# Designing a minibinder against BH1746

The target is the BH1746 protein from Bacillaceae.

Target sequence: MKLIATDMDGTLLNDERKISKENAEAIKAAQQDGIHVVVATGRDFKEASMPLKEAGLTCPILCVNGAEERSANGELIHAVSLAKNEALTILDILTAADVYFEVYTNRGAFTDDYEKGLEIVIDVLQSAGSDDSYEKMREIAKHRFESGAVQLTEDYTKLIDSTAVYKFLAFSRDETKRQAAKDDLEKKDVFSVSASASDNLEITHWQAQKGIALRRLAERLGINSDDVMAIGDNLNDVSMLKYAGTAVAMENGEAEVKQLADFVTASNEDNGVAKAINKWLK

Starting binder: GKPIRYMSNKEKTDYLYAFVEKVFEDYRNGESEKTLKGRIQYMLEYGIDRGLLDAPYIVRDAVQEFSQ

Backbone model:
Amino acid sequence: MKLIATDMDGTLLNDERKISKENAEAIKAAQQDGIHVVVATGRDFKEASMPLKEAGLTCPILCVNGAEERSANGELIHAVSLAKNEALTILDILTAADVYFEVYTNRGAFTDDYEKGLEIVIDVLQSAGSDDSYEKMREIAKHRFESGAVQLTEDYTKLIDSTAVYKFLAFSRDETKRQAAKDDLEKKDVFSVSASASDNLEITHWQAQKGIALRRLAERLGINSDDVMAIGDNLNDVSMLKYAGTAVAMENGEAEVKQLADFVTASNEDNGVAKAINKWLK
Amino acid sequence: GKPIRYMSNKEKTDYLYAFVEKVFEDYRNGESEKTLKGRIQYMLEYGIDRGLLDAPYIVRDAVQEFSQ
Repeated sequence: MKLIATDMDGTLLNDERKISKENAEAIKAAQQDGIHVVVATGRDFKEASMPLKEAGLTCPILCVNGAEERSANGELIHAVSLAKNEALTILDILTAADVYFEVYTNRGAFTDDYEKGLEIVIDVLQSAGSDDSYEKMREIAKHRFESGAVQLTEDYTKLIDSTAVYKFLAFSRDETKRQAAKDDLEKKDVFSVSASASDNLEITHWQAQKGIALRRLAERLGINSDDVMAIGDNLNDVSMLKYAGTAVAMENGEAEVKQLADFVTASNEDNGVAKAINKWLK
Repeated sequence: GKPIRYMSNKEKTDYLYAFVEKVFEDYRNGESEKTLKGRIQYMLEYGIDRGLLDAPYIVRDAVQEFSQ
């Protein structure tokens, strides 16, 4: 009865990426009744704050999938990034496995190996069946550096000390190298290791999850999970839905999310957030 | 909607797989091989420029699945 957490894309936002009048009014009414309302999103703070401002809403934001907590007025409250020793551990493991990797920070993506960075782009173009000449593929790869989509660092230790490191992305066509790295990383029991394609690994801090950030906020407010409702549509919402005493899935949500939820609300196009709030409070 | 770099791994995979599936459906329904290759190349370069480097590898995996 004390805290509502809602996802943004596919949940609070309609397909035009706006918050409906009905959803905004339900949130304001809940806030007027003394209920905390927090947004939990994969978006960074800038992208998350714009739809809220347009709807006249002031909410705390758990952005970057819970890696960053912002107050209702935009002040940084908490951040979860890889600590220096954690980032150095990942660096050592990936280097020992002889895999290419990029380090993703609050200042962008970095690598120390320009030629391998070009080779990785050429590899994906070739393996996807591109008919371009080697020279054209190399030009495409160089553009990635020239545009700043990836940057060079000469010293990973200096980079790690001077930035907030959010993740490592590693790539290798050699399954043995990837599995060795994965096994070593998982033994540390402090990292989340996943893959989005057959040739990559993604390594993040295990605490960069919506549910962990939501629990931390609720505990700071003195709110028990039984008094928390969470609303979501996709797999990155599963952690907060499992935490909350009342889990709500959007009608447009994934089947796995609906199966987890206590009930299914209307779609993001039919004011599902407002309907869930009104049902829970009445 | 959502910019590709903010998508979860599942959202990204679903989005890119749906795109590639549509490309091959259109090819089987009469689009030229040149158009098929051009559309795949476009999405690879989009992933390289706008996404993290895993995005073009997801496109590659989808091409392998739907080319059969």

All structures and binding changes here are computed predictions rather than measurements.

## Round 1

Binder Asn9 hydrogen-bonds to target Glu202 and touches Ser196, while binder Asp61 hydrogen-bonds to target Ser198. What do N9R and D61T do to the starting baseline?

Prediction: The pair ranks far worse and is dropped. No reliable complex emerges, but both short polar side chains may supply bonds that their replacements cannot.

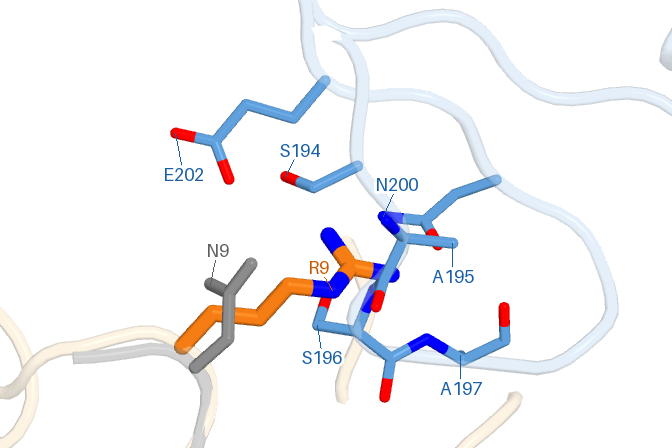
N9R overlaid on the baseline pose (old side chain gray, new orange, target blue), near target Ser196 and Glu202. Only one of the repeated predictions is pictured each time, with dashes for its possible hydrogen bonds; the discussion ignores those that don't recur across predictions.

## Round 2

Binder Tyr57 lies against target Ile120, Val124, Phe171 and Asp199, hydrogen-bonding to Asp123 and the Ile120 backbone. How does Y57H fare?

Prediction: It is expected to reduce affinity, so the baseline stays. The pose is uncertain; in this setting, the shorter ring may lose tyrosine's bonds without compensation.

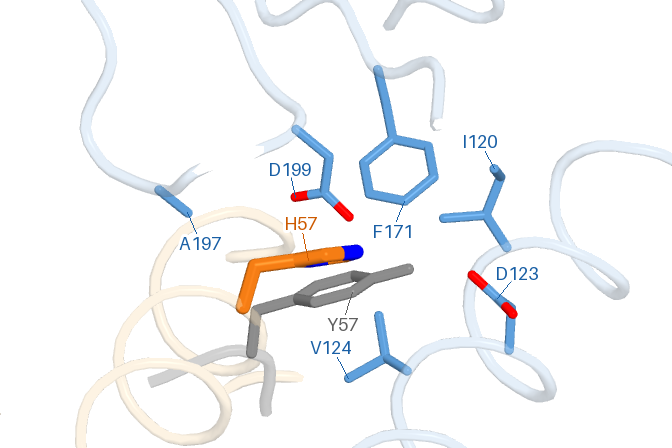
Y57H with target Ile120, Asp123 and Phe171.

## Round 3

Binder Ile48, in helix 2, nestles among target Val121, Leu125, Ile140 and Arg144. What follows from I48F?

Prediction: This substitution is predicted to weaken binding and is not kept. Without a dependable pose, one can only infer that the ring fits awkwardly with the binder otherwise unchanged.

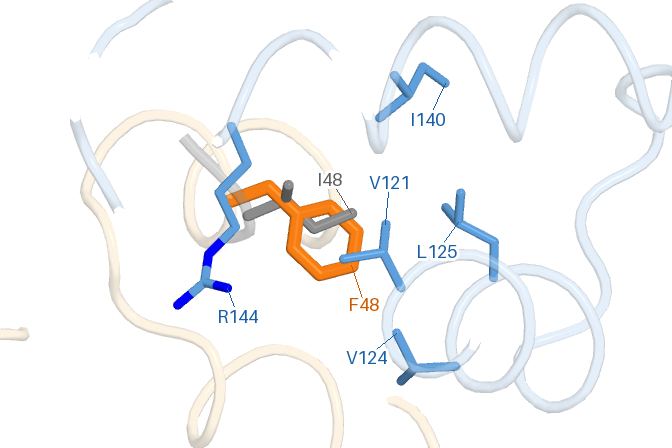
I48F with target Val121, Leu125 and Ile140.

## Round 4

Binder Asp49 grazes target His143 and Ala149; binder Asp54 touches target Phe171 and hydrogen-bonds to Ser196. How do D49L and D54G rank?

Prediction: They rank far worse, leaving the baseline intact. The binder cannot be placed reliably. Glycine may loosen helix 3, though either substitution could be responsible.

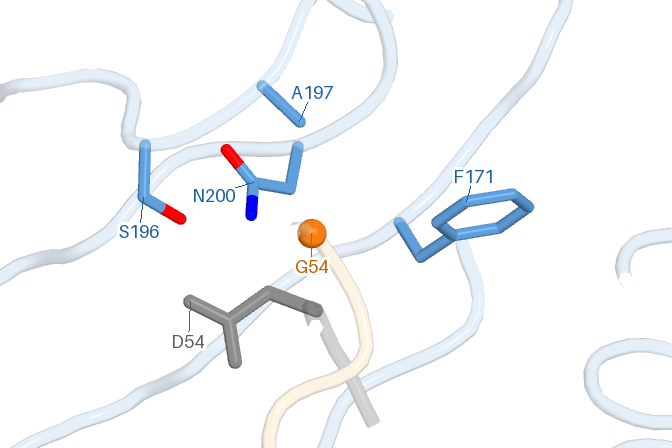
D54G with target Phe171 and Ser196.

## Round 5

Binder Glu45 touches target Ile140 near the like-charged Asp132. Binder Arg60 forms a salt bridge with target Asp199 and hydrogen-bonds to Ser127 and Ser198. What about E45L with R60W?

Prediction: Affinity is expected to fall sharply, and both are discarded. The geometry is unresolved, but losing arginine's charge pairing may outweigh any relief from repulsion.

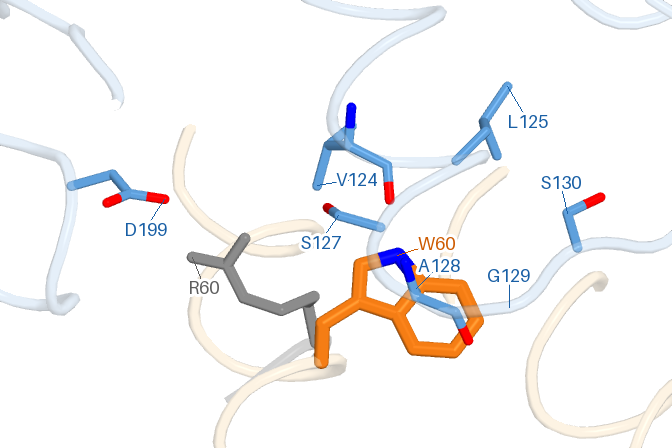
R60W overlaid on the baseline pose, near target Ser127 and Asp199.

## Round 6

Binder Lys10 contacts target Leu235. Binder Leu53 rests against target Ile120, Arg144 and Phe171, sharing that patch with binder Tyr57. What happens with K10Q, L53Q and Y57L?

Prediction: The set is predicted to be strongly deleterious and is dropped. No trustworthy pose results; thinner hydrophobic cover over target Phe171 is one possible cause.

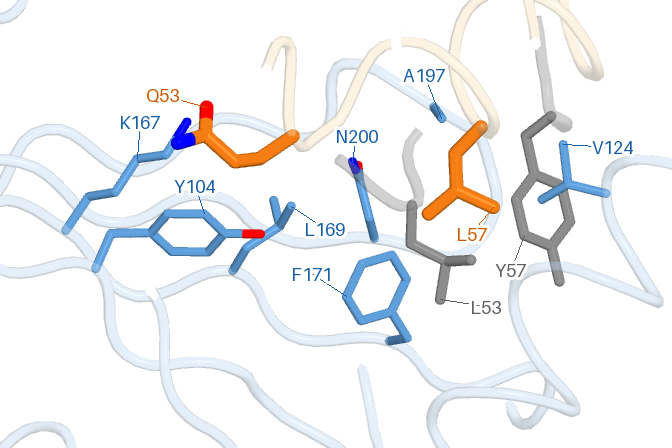
Y57L and L53Q with target Val124, Leu169 and Phe171.

## Round 7

Binder Pro56, in helix 3, touches target Val124. What does P56A do?

Prediction: It is predicted to strengthen binding and joins the baseline. Alanine keeps the contact. Binder Tyr6 gains contacts with target Gly42 and Glu47, and binder Arg60 with target Val124, while binder Asp54 releases target Phe171 and Ser196. Removing proline's backbone constraint may let the helix settle better.

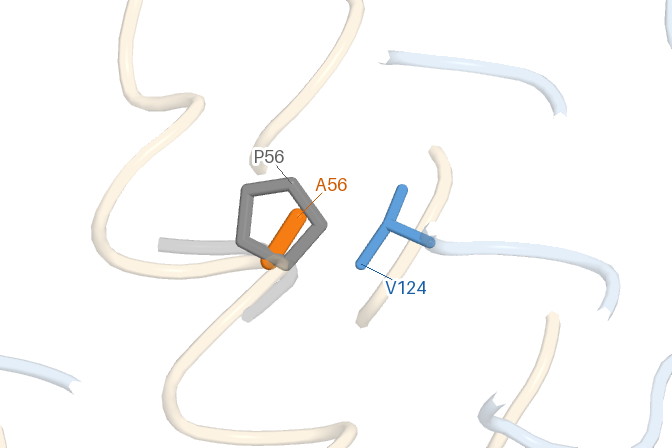
P56A with target Val124.

## Round 8

Binder Pro3 touches target Arg17, while binder Lys37 and Arg60 form salt bridges with target Asp131 and Asp199, respectively. How do P3Y, K37S and R60Q fare?

Prediction: They rank far worse and are set aside. The binding mode is unclear, but removing positive partners for these aspartates plausibly contributes.

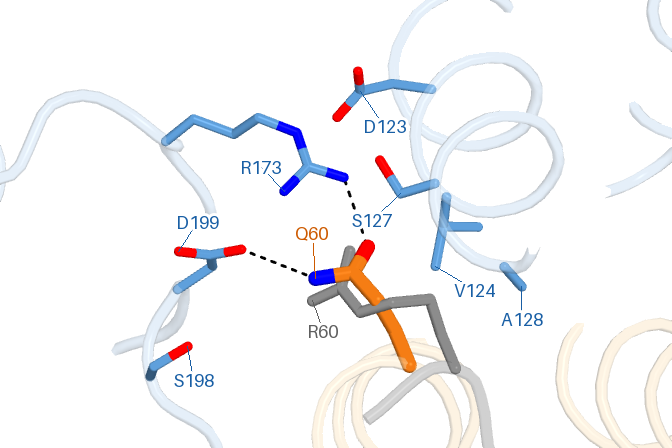
R60Q with target Ser127 and Asp199.

## Round 9

Binder Asp49 and Gly51 skim the target around Ala149, and binder Tyr57 bonds to target Ile120 and Asp123. What comes of D49Q, G51L and Y57H?

Prediction: Binding is predicted to weaken greatly, so the baseline holds. No pose is dependable. Leucine might strain a loop that relies on glycine's flexibility, compounding the loss of tyrosine.

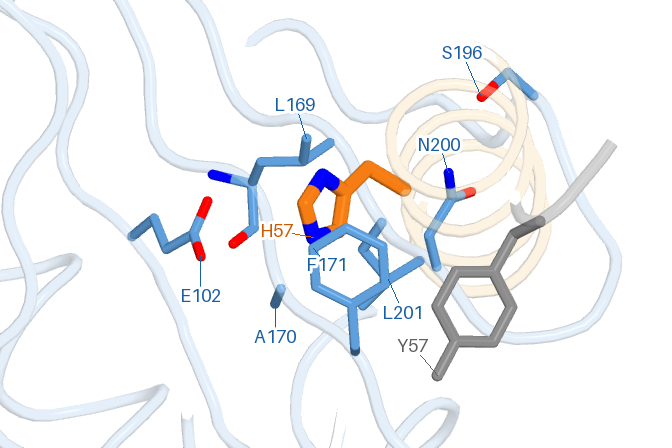
Y57H overlaid on the baseline pose, near target Leu169 and Phe171.

## Round 10

Binder Tyr6 lies along target Gly42 and Arg43 and hydrogen-bonds to Glu47; binder Leu53 meets target Ile120, Arg144 and Phe171. What is expected of Y6E with L53R?

Prediction: The pair is expected to reduce affinity greatly and is rejected. Placement is uncertain, but each new charge could face a like charge, at target Glu47 and Arg144.

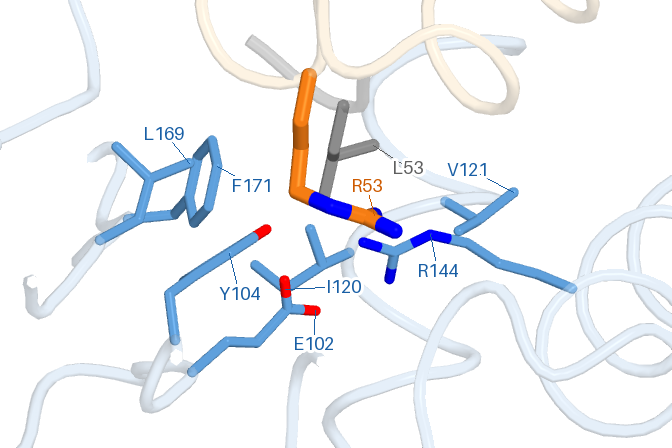
L53R overlaid on the baseline pose, near target Ile120, Arg144 and Phe171.

## Round 11

Neither binder Ser8, just before helix 1, nor binder Arg50, in helix 2, consistently touches the target. How do S8D and R50S rank?

Prediction: They rank better and are carried forward. Binder Asp8 brushes target Leu235 and Asn236, while binder Ser50 stays clear. These contacts explain little; aspartate might stabilize the start of helix 1.

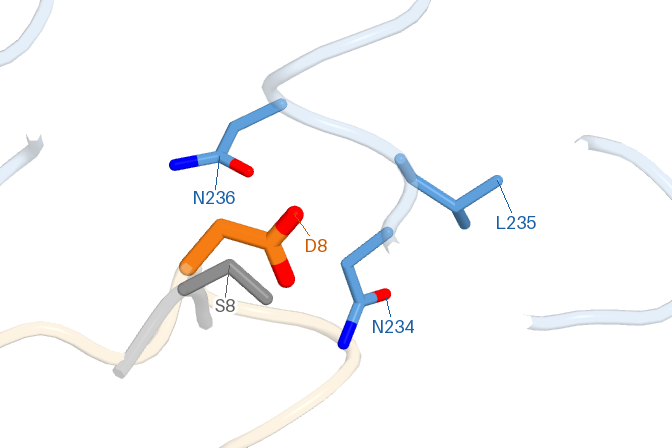
S8D with target Leu235 and Asn236.

## Round 12

Binder Arg5 forms a salt bridge with target Glu47, and binder Asp54 sits near the like-charged target Glu202. What do R5Y and D54V bring?

Prediction: Together they are predicted to be deleterious, and neither is kept. Binder Tyr5 loses steady contact, binder Val54 meets target Asn200, and binder Asn9 gains a hydrogen bond to target Ser196. The lost salt bridge may outweigh these gains.

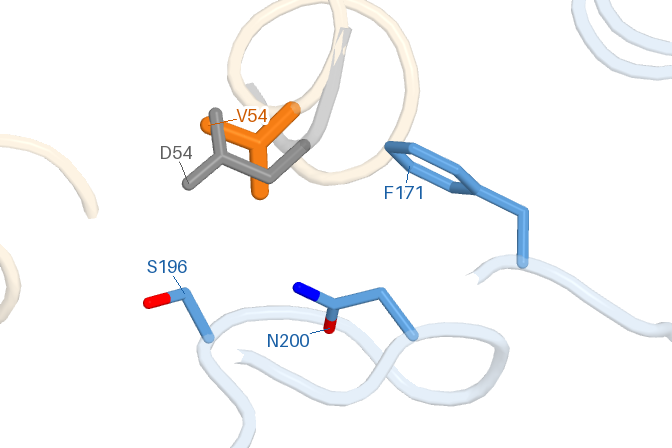
D54V with target Phe171 and Asn200.

## Round 13

Binder Lys37 pairs with target Asp131, and binder Ile48 occupies the patch around target Val121, Leu125 and Ile140. What about K37V with I48W?

Prediction: The variant ranks far worse, and the baseline remains. It has no reliable pose. Valine cannot form the salt bridge, and tryptophan may be too bulky.

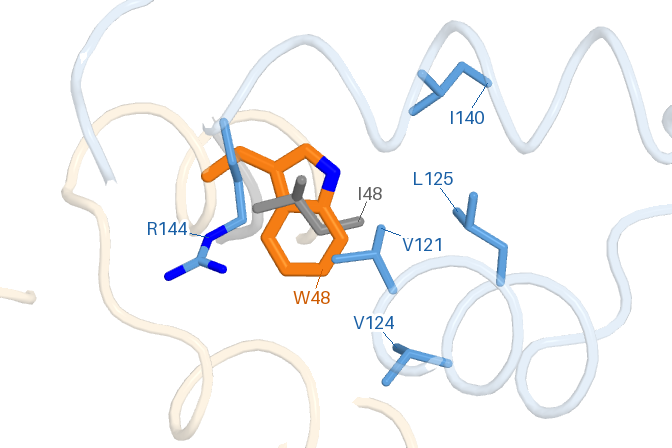
I48W with target Val121, Leu125 and Ile140.

## Round 14

Binder Asp49 hydrogen-bonds to target His143, binder Arg60 pairs with target Asp199 near Arg173, and binder Glu65 makes no lasting contact. How do D49N, R60Q and E65K fare?

Prediction: They are predicted to weaken binding and are dropped. Binder Asn49 makes only glancing contacts. Binder Gln60 hydrogen-bonds to target Arg173, but the salt bridge is gone and binder Asp61 now lies near target Asp199. That unbalanced negative charge may be the cost.

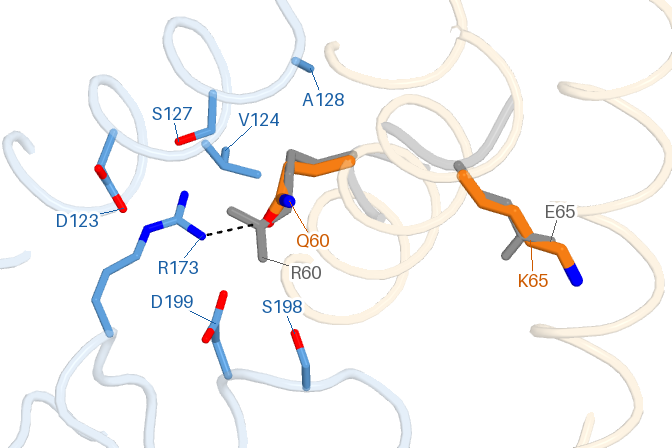
R60Q and E65K with target Arg173 and Asp199.

## Round 15

Binder Thr13 hydrogen-bonds to the backbone of target Ser196, and binder Asp49 to target His143. What follows from T13I with D49N?

Prediction: The pair is expected to enhance affinity and enters the baseline. Binder Ile13 rests against target Ser196, binder Asn49 grazes target His143 and Ala149, and binder Ile48 reaches target Val124. Nonpolar packing may repay the lost bonds, though neither substitution is tested alone.

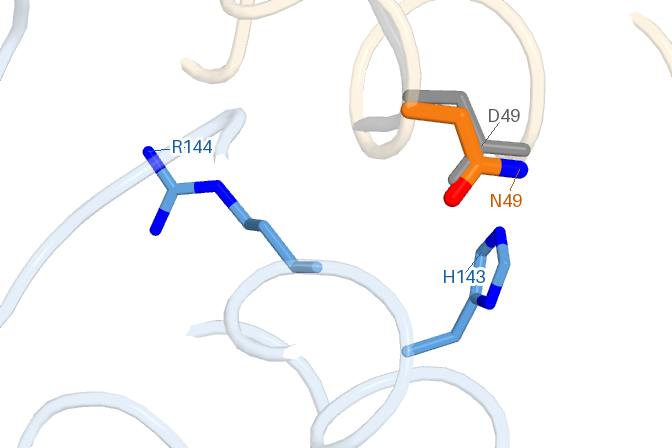
D49N with target His143 and Arg144.

## Round 16

Along helix 3, binder Asp54 neighbors target Glu202, while binder Tyr57 and Asp61 hydrogen-bond to target Asp123 and Ser198, respectively. What happens with D54N, Y57L and D61P?

Prediction: A large loss of affinity is expected, so none is retained. The pose is unresolved; proline may disrupt the helix while leucine gives up the ring's contacts.

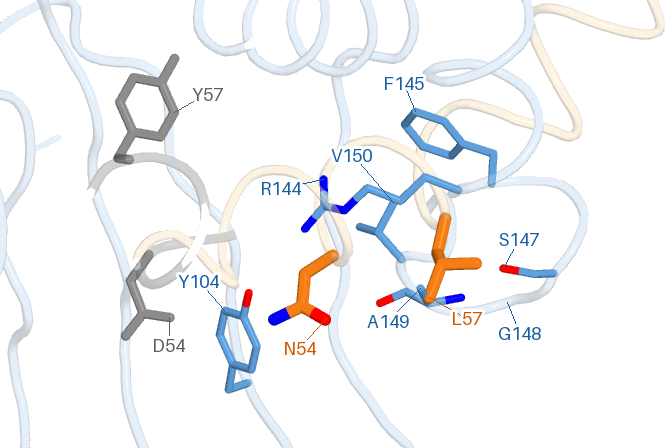
Y57L and D54N overlaid on the baseline pose, near target Tyr104 and Arg144.

## Round 17

Binder Gly47 has no regular target contact, binder Ile48 covers the patch around target Val121, and binder Tyr57 bonds to target Ile120 and Asp123. How do G47L, I48F and Y57H fare?

Prediction: The combination is predicted to be beneficial and becomes the baseline. Binder Phe48 contacts target Val121, Val124, Leu125 and Ile140. Binder His57 loses tyrosine's hydrogen bonds but still meets target Val124, Phe171 and Asp199, and binder Arg60 gains a salt bridge to target Asp123.

I48F and Y57H each rank worse alone in the starting design, so context matters. Binder Leu47 stays off the target but may steady helix 2; the rings might also accommodate each other or benefit from earlier substitutions.

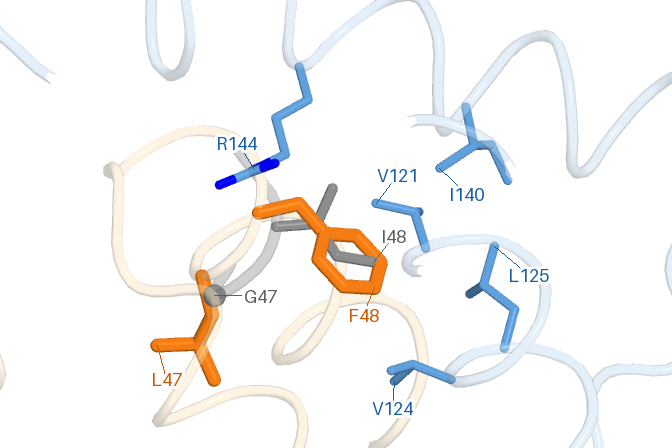
I48F and G47L with target Val121, Val124, Leu125 and Ile140.

## What this target wants

The best design comes from round 17 and ranks far better than the start, carrying S8D, T13I, G47L, I48F, D49N, R50S, P56A and Y57H.

Final binder: GKPIRYMDNKEKIDYLYAFVEKVFEDYRNGESEKTLKGRIQYMLEYLFNSGLLDAAHIVRDAVQEFSQ

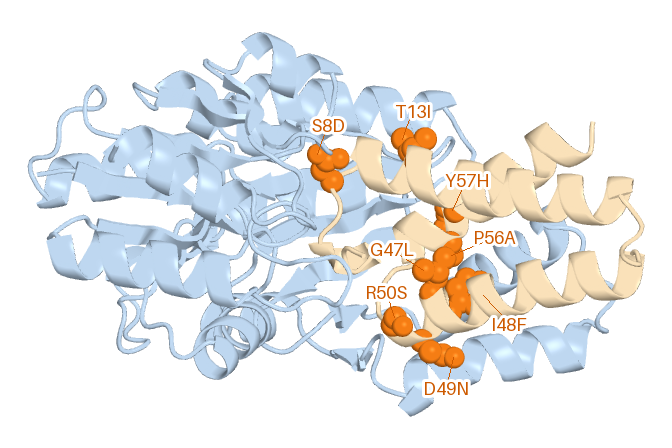
The final complex, with the target pale blue, the binder pale orange and substituted side chains as orange spheres.

The predictions favor a hydrophobic center, with binder Leu44, Phe48 and Leu53 and a ring at position 57 covering the target surface around Ile120, Val124, Leu125 and Phe171. Around it, they favor positive binder residues at 5, 37 and 60, facing target Glu47, Asp131 and the Asp123/Asp199 pair. Binder Tyr6 lies against target Arg43, and the short polar binder residues Asn9 and Asp61 bond to target Glu202 and Ser198.

They disfavor removing those salt bridges, polar residues at binder position 53, tryptophan at 48 or 60, leucine at 57, and glycine or proline in helix 3. Most of these preferences are inferred from grouped substitutions, and the preferred side chains at 48 and 57 depend on the rest of the binder.